# Nanobody variants against a DUF5615 domain-containing protein

A surface that mixes aliphatic side chains with lysine and arginine poses a chemical problem: a binder must cover the nonpolar groups without stranding charges away from water. The largely helical site examined here, on a bacterial DUF5615 domain-containing protein, was such a surface. All structures and binding outcomes below were computed predictions, and none was measured experimentally.

Target sequence: MQIRLLLDEDVHATLAQALCKRGFDAVHIQEIHRKGYSDREQLEFAVTQGRCLLSFNVRDFVILHNEFVARTQEHCGVLVSPQLPIGETLRRVLVVLNTRTAEQLQNQLQFL

Starting nanobody sequence: QVQLVESGGGMVQPGGSLRLSCAASGFGFSDYWMSWVRRAPGKGPEWVSDISYDGSFIYYADSVKGRFTISRDNAKNTLYLQMNSLKPEDTALYYCVKEDFKDYESTESWGQGTQVTVSS

Here is the predicted structure of the unmutated complex.
Amino acid sequence: MQIRLLLDEDVHATLAQALCKRGFDAVHIQEIHRKGYSDREQLEFAVTQGRCLLSFNVRDFVILHNEFVARTQEHCGVLVSPQLPIGETLRRVLVVLNTRTAEQLQNQLQFL
Amino acid sequence: QVQLVESGGGMVQPGGSLRLSCAASGFGFSDYWMSWVRRAPGKGPEWVSDISYDGSFIYYADSVKGRFTISRDNAKNTLYLQMNSLKPEDTALYYCVKEDFKDYESTESWGQGTQVTVSS
């Protein structure tokens, strides 16, 4: 299945729209009024929505992913990167969306 | 003032080919991603291809992969779209688009478009 994305609040807000213009399903945290929730709460929310989470907060999501693995708790994927300019972020996300499926990202953490 | 002038559209039979060009002026062409976007009758815009500022990254919509080739010539400030194996579904007004990704806004500058009609 095609990957559906949830963009964490530290990711460029306009990236979701750039992805949607190209026919992909992406939502930014600001669009759904969830700023201020913890990283765990955001990942759990992404799971309820069937969405892979994209964040620039590498350290916190690596730790959180490892906790999910230790507890046999599932998620729909986590993509992490240090901060990048929006054009490079779009490029790397498009590579993932064009080469991977939702099933391939399930319970995985990958760097962009 | 940003100017984008498309050309090369026309009528063609299914299976035919066309090459679109976009002459760009009024901005540093090599500093921006460029896109081809099409509007079919009664439909919203569809981003069919993107090319990064130096041509090192290219994206195609699934509907055109393998049939269309985007390219740019930064010395001539010109964007191209080679369209092969054309289908009636490719009938649309094709726009050259400058992509300006900034902050929390993505802005685009659009040309006037060139009509492509695929019909037997």

Residues were numbered sequentially along each chain, not by an antibody scheme, and belong to the binder unless marked as the target's. Each design was made from the running best, initially the starting nanobody, and compared with it.

## The aromatic contacts and CDR3

Design 1 carried F57W + S106R. In CDR2, F57 had rested against target R91, L94 and V95, while S106 in CDR3 had grazed target T14 and K21. With these edits, the binder was predicted to fall far short of the running best. It could not be placed reliably, and either larger side chain may have caused crowding.

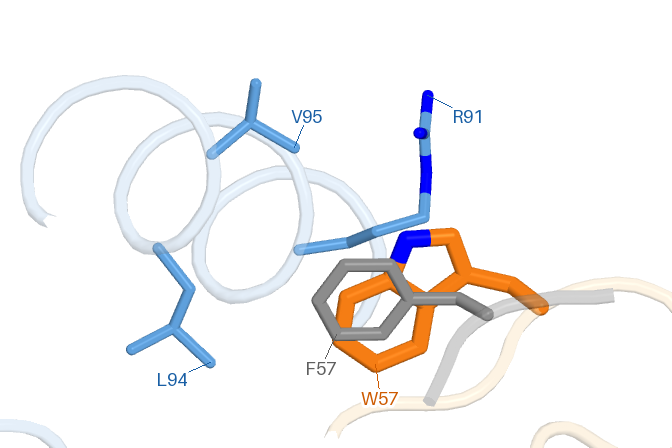
F57W beside target R91, L94 and V95, with the old side chain gray, the new one orange and target residues blue. Dashes in these pictures mark polar contacts in a single prediction; the text follows the consensus of the predictions, so the two can differ.

Design 2 introduced E99D + E105K in CDR3, where E99 had formed a salt bridge with target R22 and E105 had brushed target T14. Predicted engagement was impaired. No dependable complex emerged to distinguish the effect of the shorter acid from that of the charge reversal.

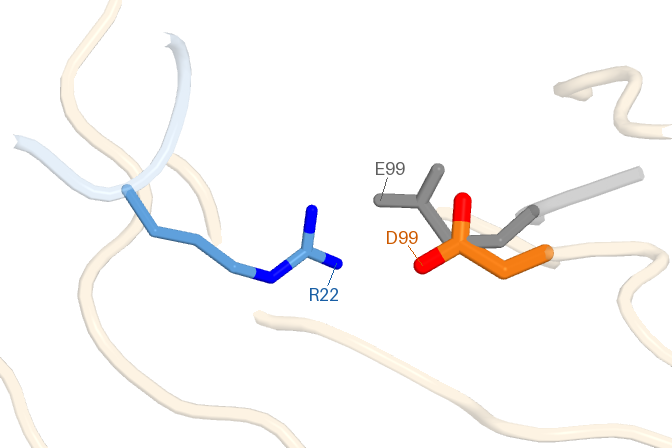
E99D beside target R22.

Design 3, E99M + Y104D + E105Y, replaced the same glutamates along with Y104, which had lain against target A13. It ranked as a far weaker predicted binder than the running best. Its orientation was uncertain, and no single edit could be held responsible.

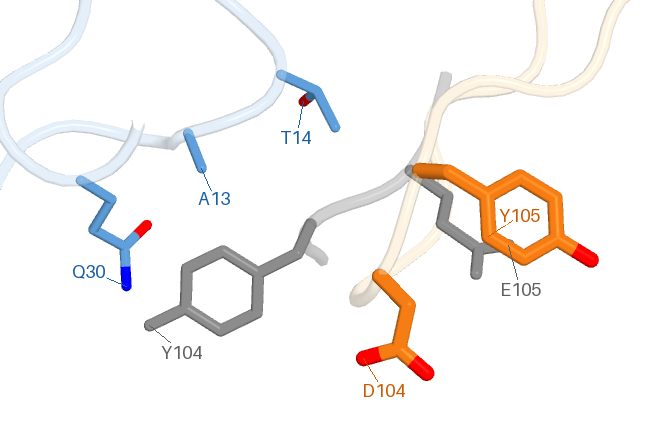
Y104D + E105Y laid onto the earlier design's pose, near target A13, T14 and Q30.

Design 4 combined W33Y + S106Q. W33 in CDR1 had covered target G87, L90 and R91, whereas S106 had made only glancing contact. The pair was predicted to strongly disfavor complex formation. No clear binding mode was found; the smaller ring may have covered the helix less well, though the glutamine could also have contributed.

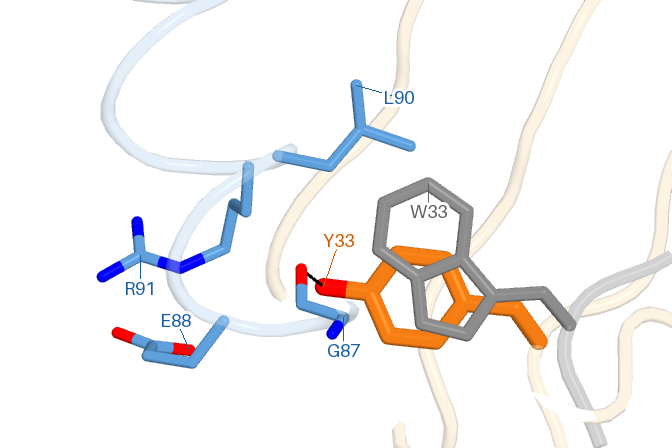
W33Y beside target G87, E88, L90 and R91.

Design 5 made the single edit S106I at the serine bordering target T14 and K21. This variant was predicted to bind far better and became the running best. I106 packed against target I86, suggesting that the branched hydrocarbon buried nonpolar surface that a small, polar serine could not.

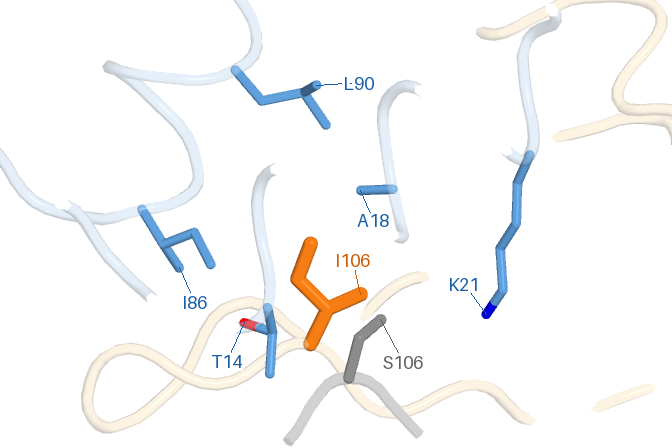
S106I among target T14, A18, K21, I86 and L90.

## The target helix from I86 to V95

Design 6 applied F57I to the ring lying on target R91, L94 and V95. In the prediction, this binder bound far worse. It lacked a well-defined placement. Isoleucine is also hydrophobic, so the flat shape and reach of phenylalanine probably mattered.

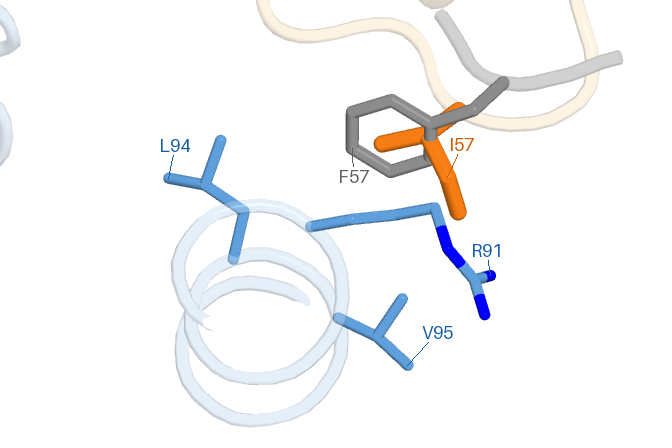
F57I beside target R91, L94 and V95.

Design 7 carried F101S + I106M. F101 in CDR3 had contacted target G87 and L90, and I106 had contacted target I86. With both edits, the modelled binder greatly underperformed the running best. S101 and D103 formed backbone-to-backbone hydrogen bonds with target G87 and I86, respectively. M106 packed against target I86 and L90 and made a backbone hydrogen bond to target T14. These additions apparently did not compensate for losing the ring, the branched side chain, or both.

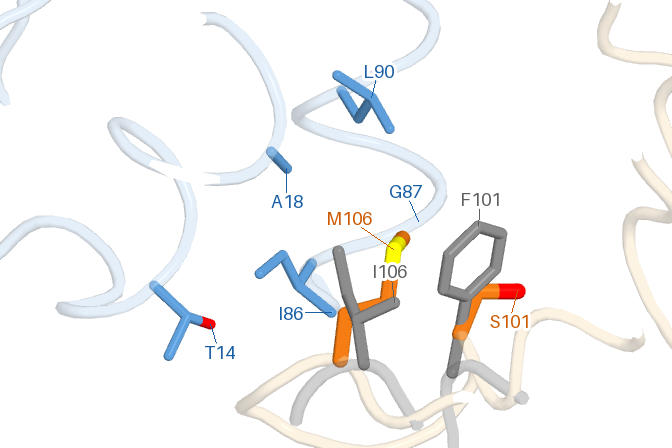
F101S + I106M among target T14, A18, I86, G87 and L90.

Design 8, W33Q + I106P, replaced the indole on target L90 and R91 and the isoleucine on target I86. Computed engagement was severely impaired, and the geometry of the complex was unresolved. Lost aromatic surface and a proline-constrained loop were both plausible causes.

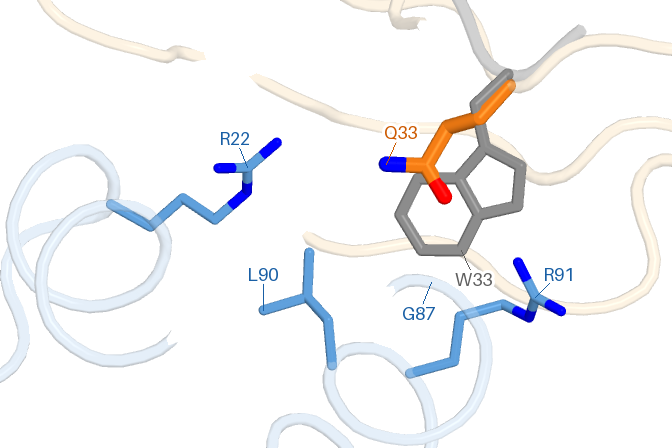
W33Q near target R22, G87, L90 and R91.

Design 9 changed only the tryptophan over target L90 and R91, through W33H. It was a far weaker predicted binder than the running best and had no reliable docking position. The smaller, more polar imidazole probably could not reproduce the packing of the indole.

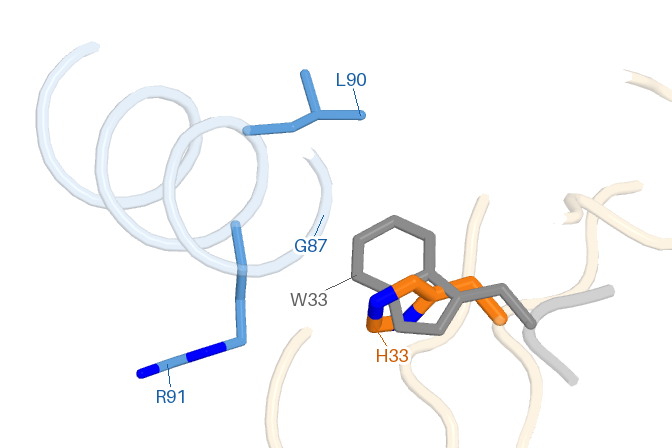
W33H beside target G87, L90 and R91.

## Target K21, R22 and the adjoining surface

Design 10 applied D50Y to the CDR2 aspartate that had formed a salt bridge with target R22. The edit left predicted complex formation about the same and was not carried forward. Y50 lay against target R22, and the binder shifted. F101 gained contact with target R91, D103 reached target P85, and K102 formed a backbone-to-backbone hydrogen bond with target G87. Meanwhile, W33 lost target L90, and F57 lost target R91 and L94. The gains and losses may have cancelled.

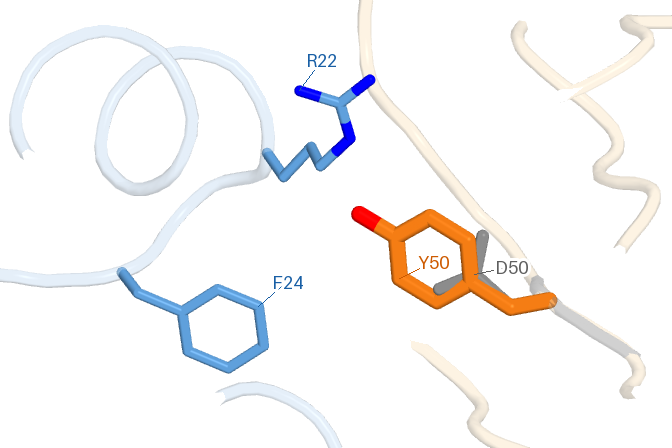
D50Y near target R22 and F24, with the old binder laid onto the new pose.

Design 11 combined I106Y + E108D. I106 had touched target I86, and E108 had paired with the charge of target K21. This variant was expected to bind far worse. D108 kept the salt bridge, but Y106 lay on target A18 and K21 instead of I86. F101 gained contact with target I86, while Y59 lost its packing against target R22. The redirected tyrosine seemed the likelier cause, although it was not tested alone.

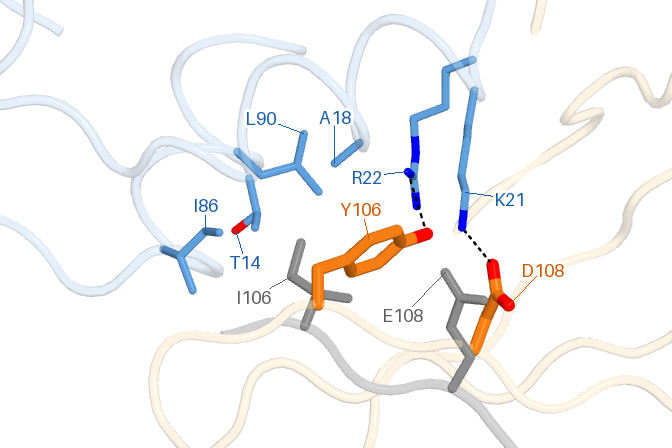
I106Y + E108D among target T14, A18, K21, R22, I86 and L90.

Design 12 carried W33E + S52N + I106L. W33 had covered target L90 and R91, I106 had met target I86, and S52 had lacked a consistent partner. With these edits, the binder was predicted to trail the running best by a wide margin. No trustworthy arrangement emerged, perhaps because two packing residues changed at once.

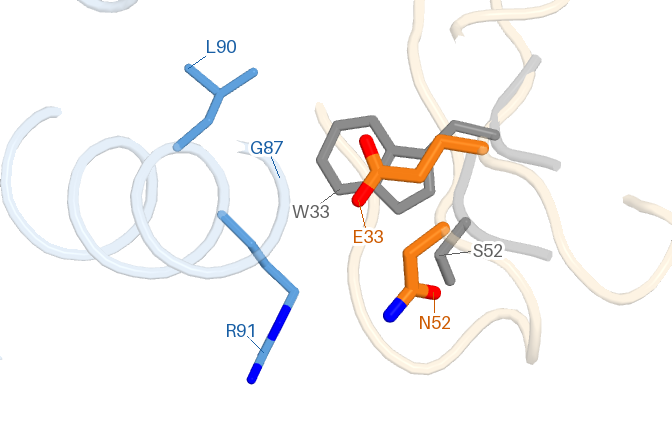
W33E + S52N near target G87, L90 and R91.

Design 13 introduced S35N + Y59R + Y104V. Y59 had hydrogen-bonded to the backbone of target R22 and packed against target R22, F24 and N98. S35 had only skimmed target R22, as Y104 had target H12, T14 and I86. Predicted engagement was greatly impaired, and contacts could not be assigned. An arginine near target R22 may have been repelled, though its effect was not isolated.

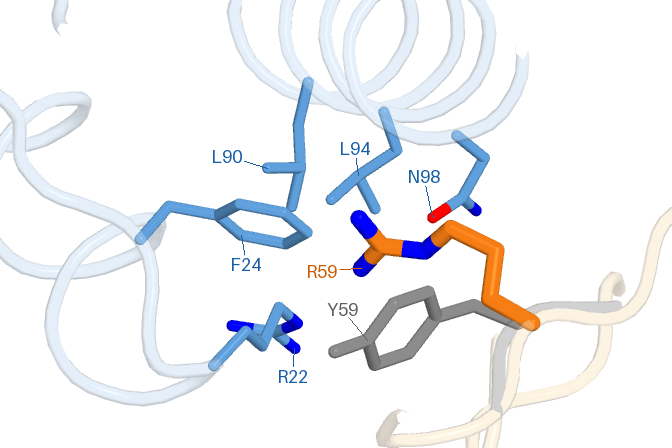
Y59R laid onto the earlier design's pose, near target R22, F24, L90, L94 and N98.

## The target H12 loop and neighboring helices

Design 14 carried I58T + Y104D. I58 had made no lasting contact, and Y104 had sat loosely by target H12, T14 and I86. The result was a stronger predicted binder, which became the running best. D104 packed against and hydrogen-bonded to target H12, and made a backbone hydrogen bond to target T14. T58 had no steady partner, so the short, hydrogen-bond-accepting aspartate was the likelier contributor, although unproven. The same edit had appeared in design 3, whose poor result may have reflected its different sequence context.

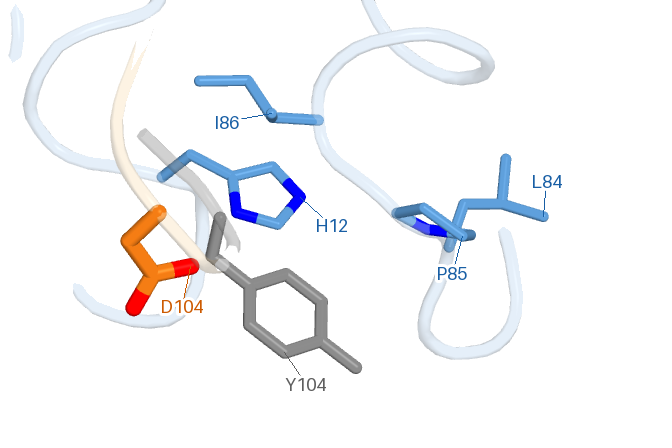
Y104D near target H12, L84, P85 and I86.

Design 15 combined T58K + E99L + E105R. T58 had lacked a regular contact, E99 had formed a salt bridge with target R22, and E105 had grazed target T14 and I86. Together, the edits were predicted to favor complex formation, and all were carried forward. K58 remained without a partner, L99 only brushed target R22, R105 kept the same faint contacts, and W33 lost a contact with target L94. The contacts did not explain the gain, but the E99 salt bridge was evidently dispensable here.

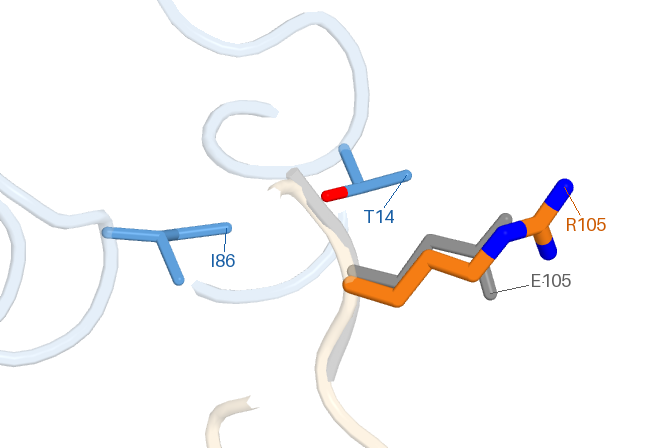
E105R near target T14 and I86.

Design 16, F57E + I106Y, replaced the ring on target R91, L94 and V95 and the isoleucine on target I86. This variant was computed to bind far worse. E57 packed against target R91 and formed a salt bridge with it. Y106 lay on target A18 and R22, with hydrogen bonds to target T14 and R22. The binder shifted, separating W33 from target L90 and W47 from target K21, and breaking the Y59 hydrogen bond. The new polar contacts probably could not repay the lost packing.

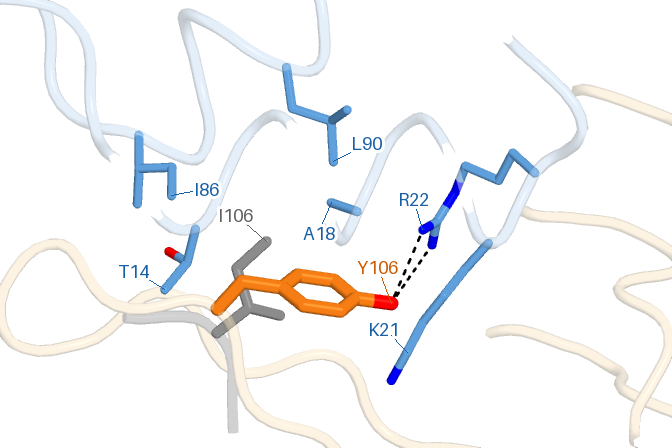
I106Y among target T14, A18, K21, R22, I86 and L90.

Design 17 carried W33V + L99A + D104S. W33 had covered target L90 and R91, L99 had grazed target R22, and D104 had bonded to target H12 and T14. With these edits, modelled binding was far worse. The binder found no convincing position, possibly because the smaller side chains left too little complementary surface.

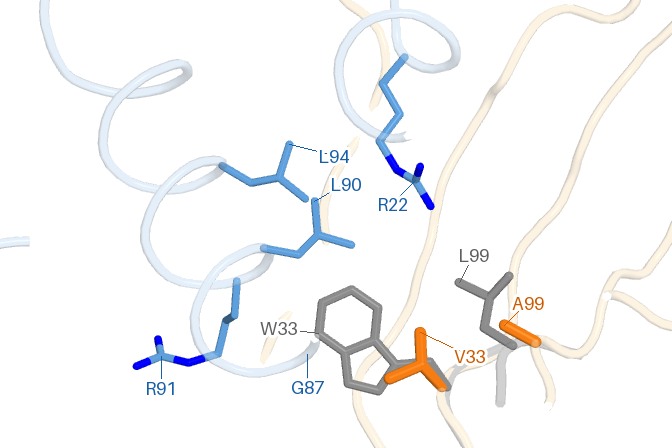
W33V + L99A laid onto the earlier design's pose, near target R22, G87, L90, R91 and L94.

Design 18 applied W33E alone to the tryptophan on target L90 and R91. The binder was predicted to underperform the running best. E33 formed a salt bridge with target R91, which may have partly offset the lost packing on target L90.

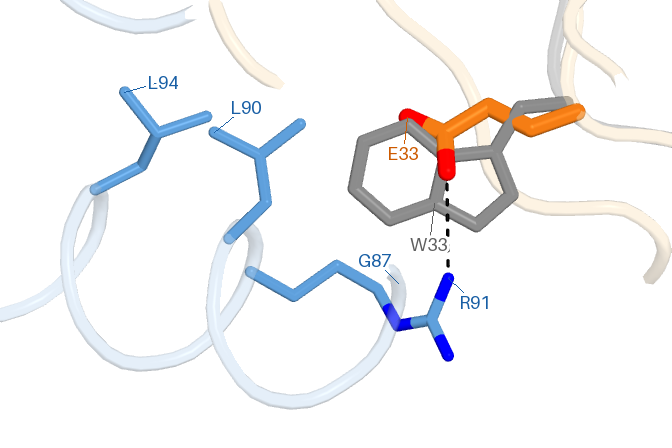
W33E beside target G87, L90, R91 and L94.

## The whole interface

Design 15 was the best overall, ranking far above the start with a confidently predicted interface. It differed from the starting nanobody by I58K + E99L + Y104D + E105R + S106I.

Final sequence: QVQLVESGGGMVQPGGSLRLSCAASGFGFSDYWMSWVRRAPGKGPEWVSDISYDGSFKYYADSVKGRFTISRDNAKNTLYLQMNSLKPEDTALYYCVKLDFKDDRITESWGQGTQVTVSS

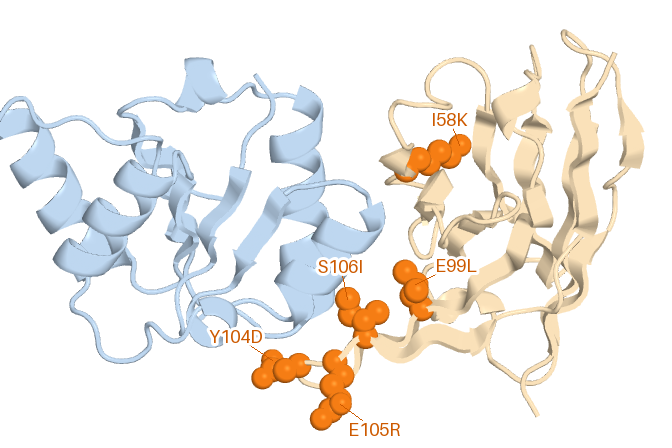
The final complex, with the target pale blue, the binder pale orange and side chains that differ from the start as orange spheres.

The predictions favored broad nonpolar coverage of the target helix: W33 over target L90 and R91, F57 over target R91, L94 and V95, and F101 over target I86, G87 and L90. Isoleucine at binder position 106, against target I86, gave the only gain traced to a single edit.

Around this core, the favored design placed acids opposite basic or polar groups, with D50 at target R22, E108 at target K21 and D104 at target H12. Framework W47 covered target K21 and R22, while Y59 combined aromatic packing with a hydrogen bond to the backbone of target R22. Individual salt bridges appeared more replaceable than the core, since D50Y was tolerated and the best design lacked E99.

The predictions disfavored smaller or more polar replacements for W33 and isoleucine in place of F57. Designs that replaced Y59, F101 or I106 also fared poorly, though always alongside other edits. Added hydrogen bonds or salt bridges did not improve predicted binding when they came at the expense of the core packing.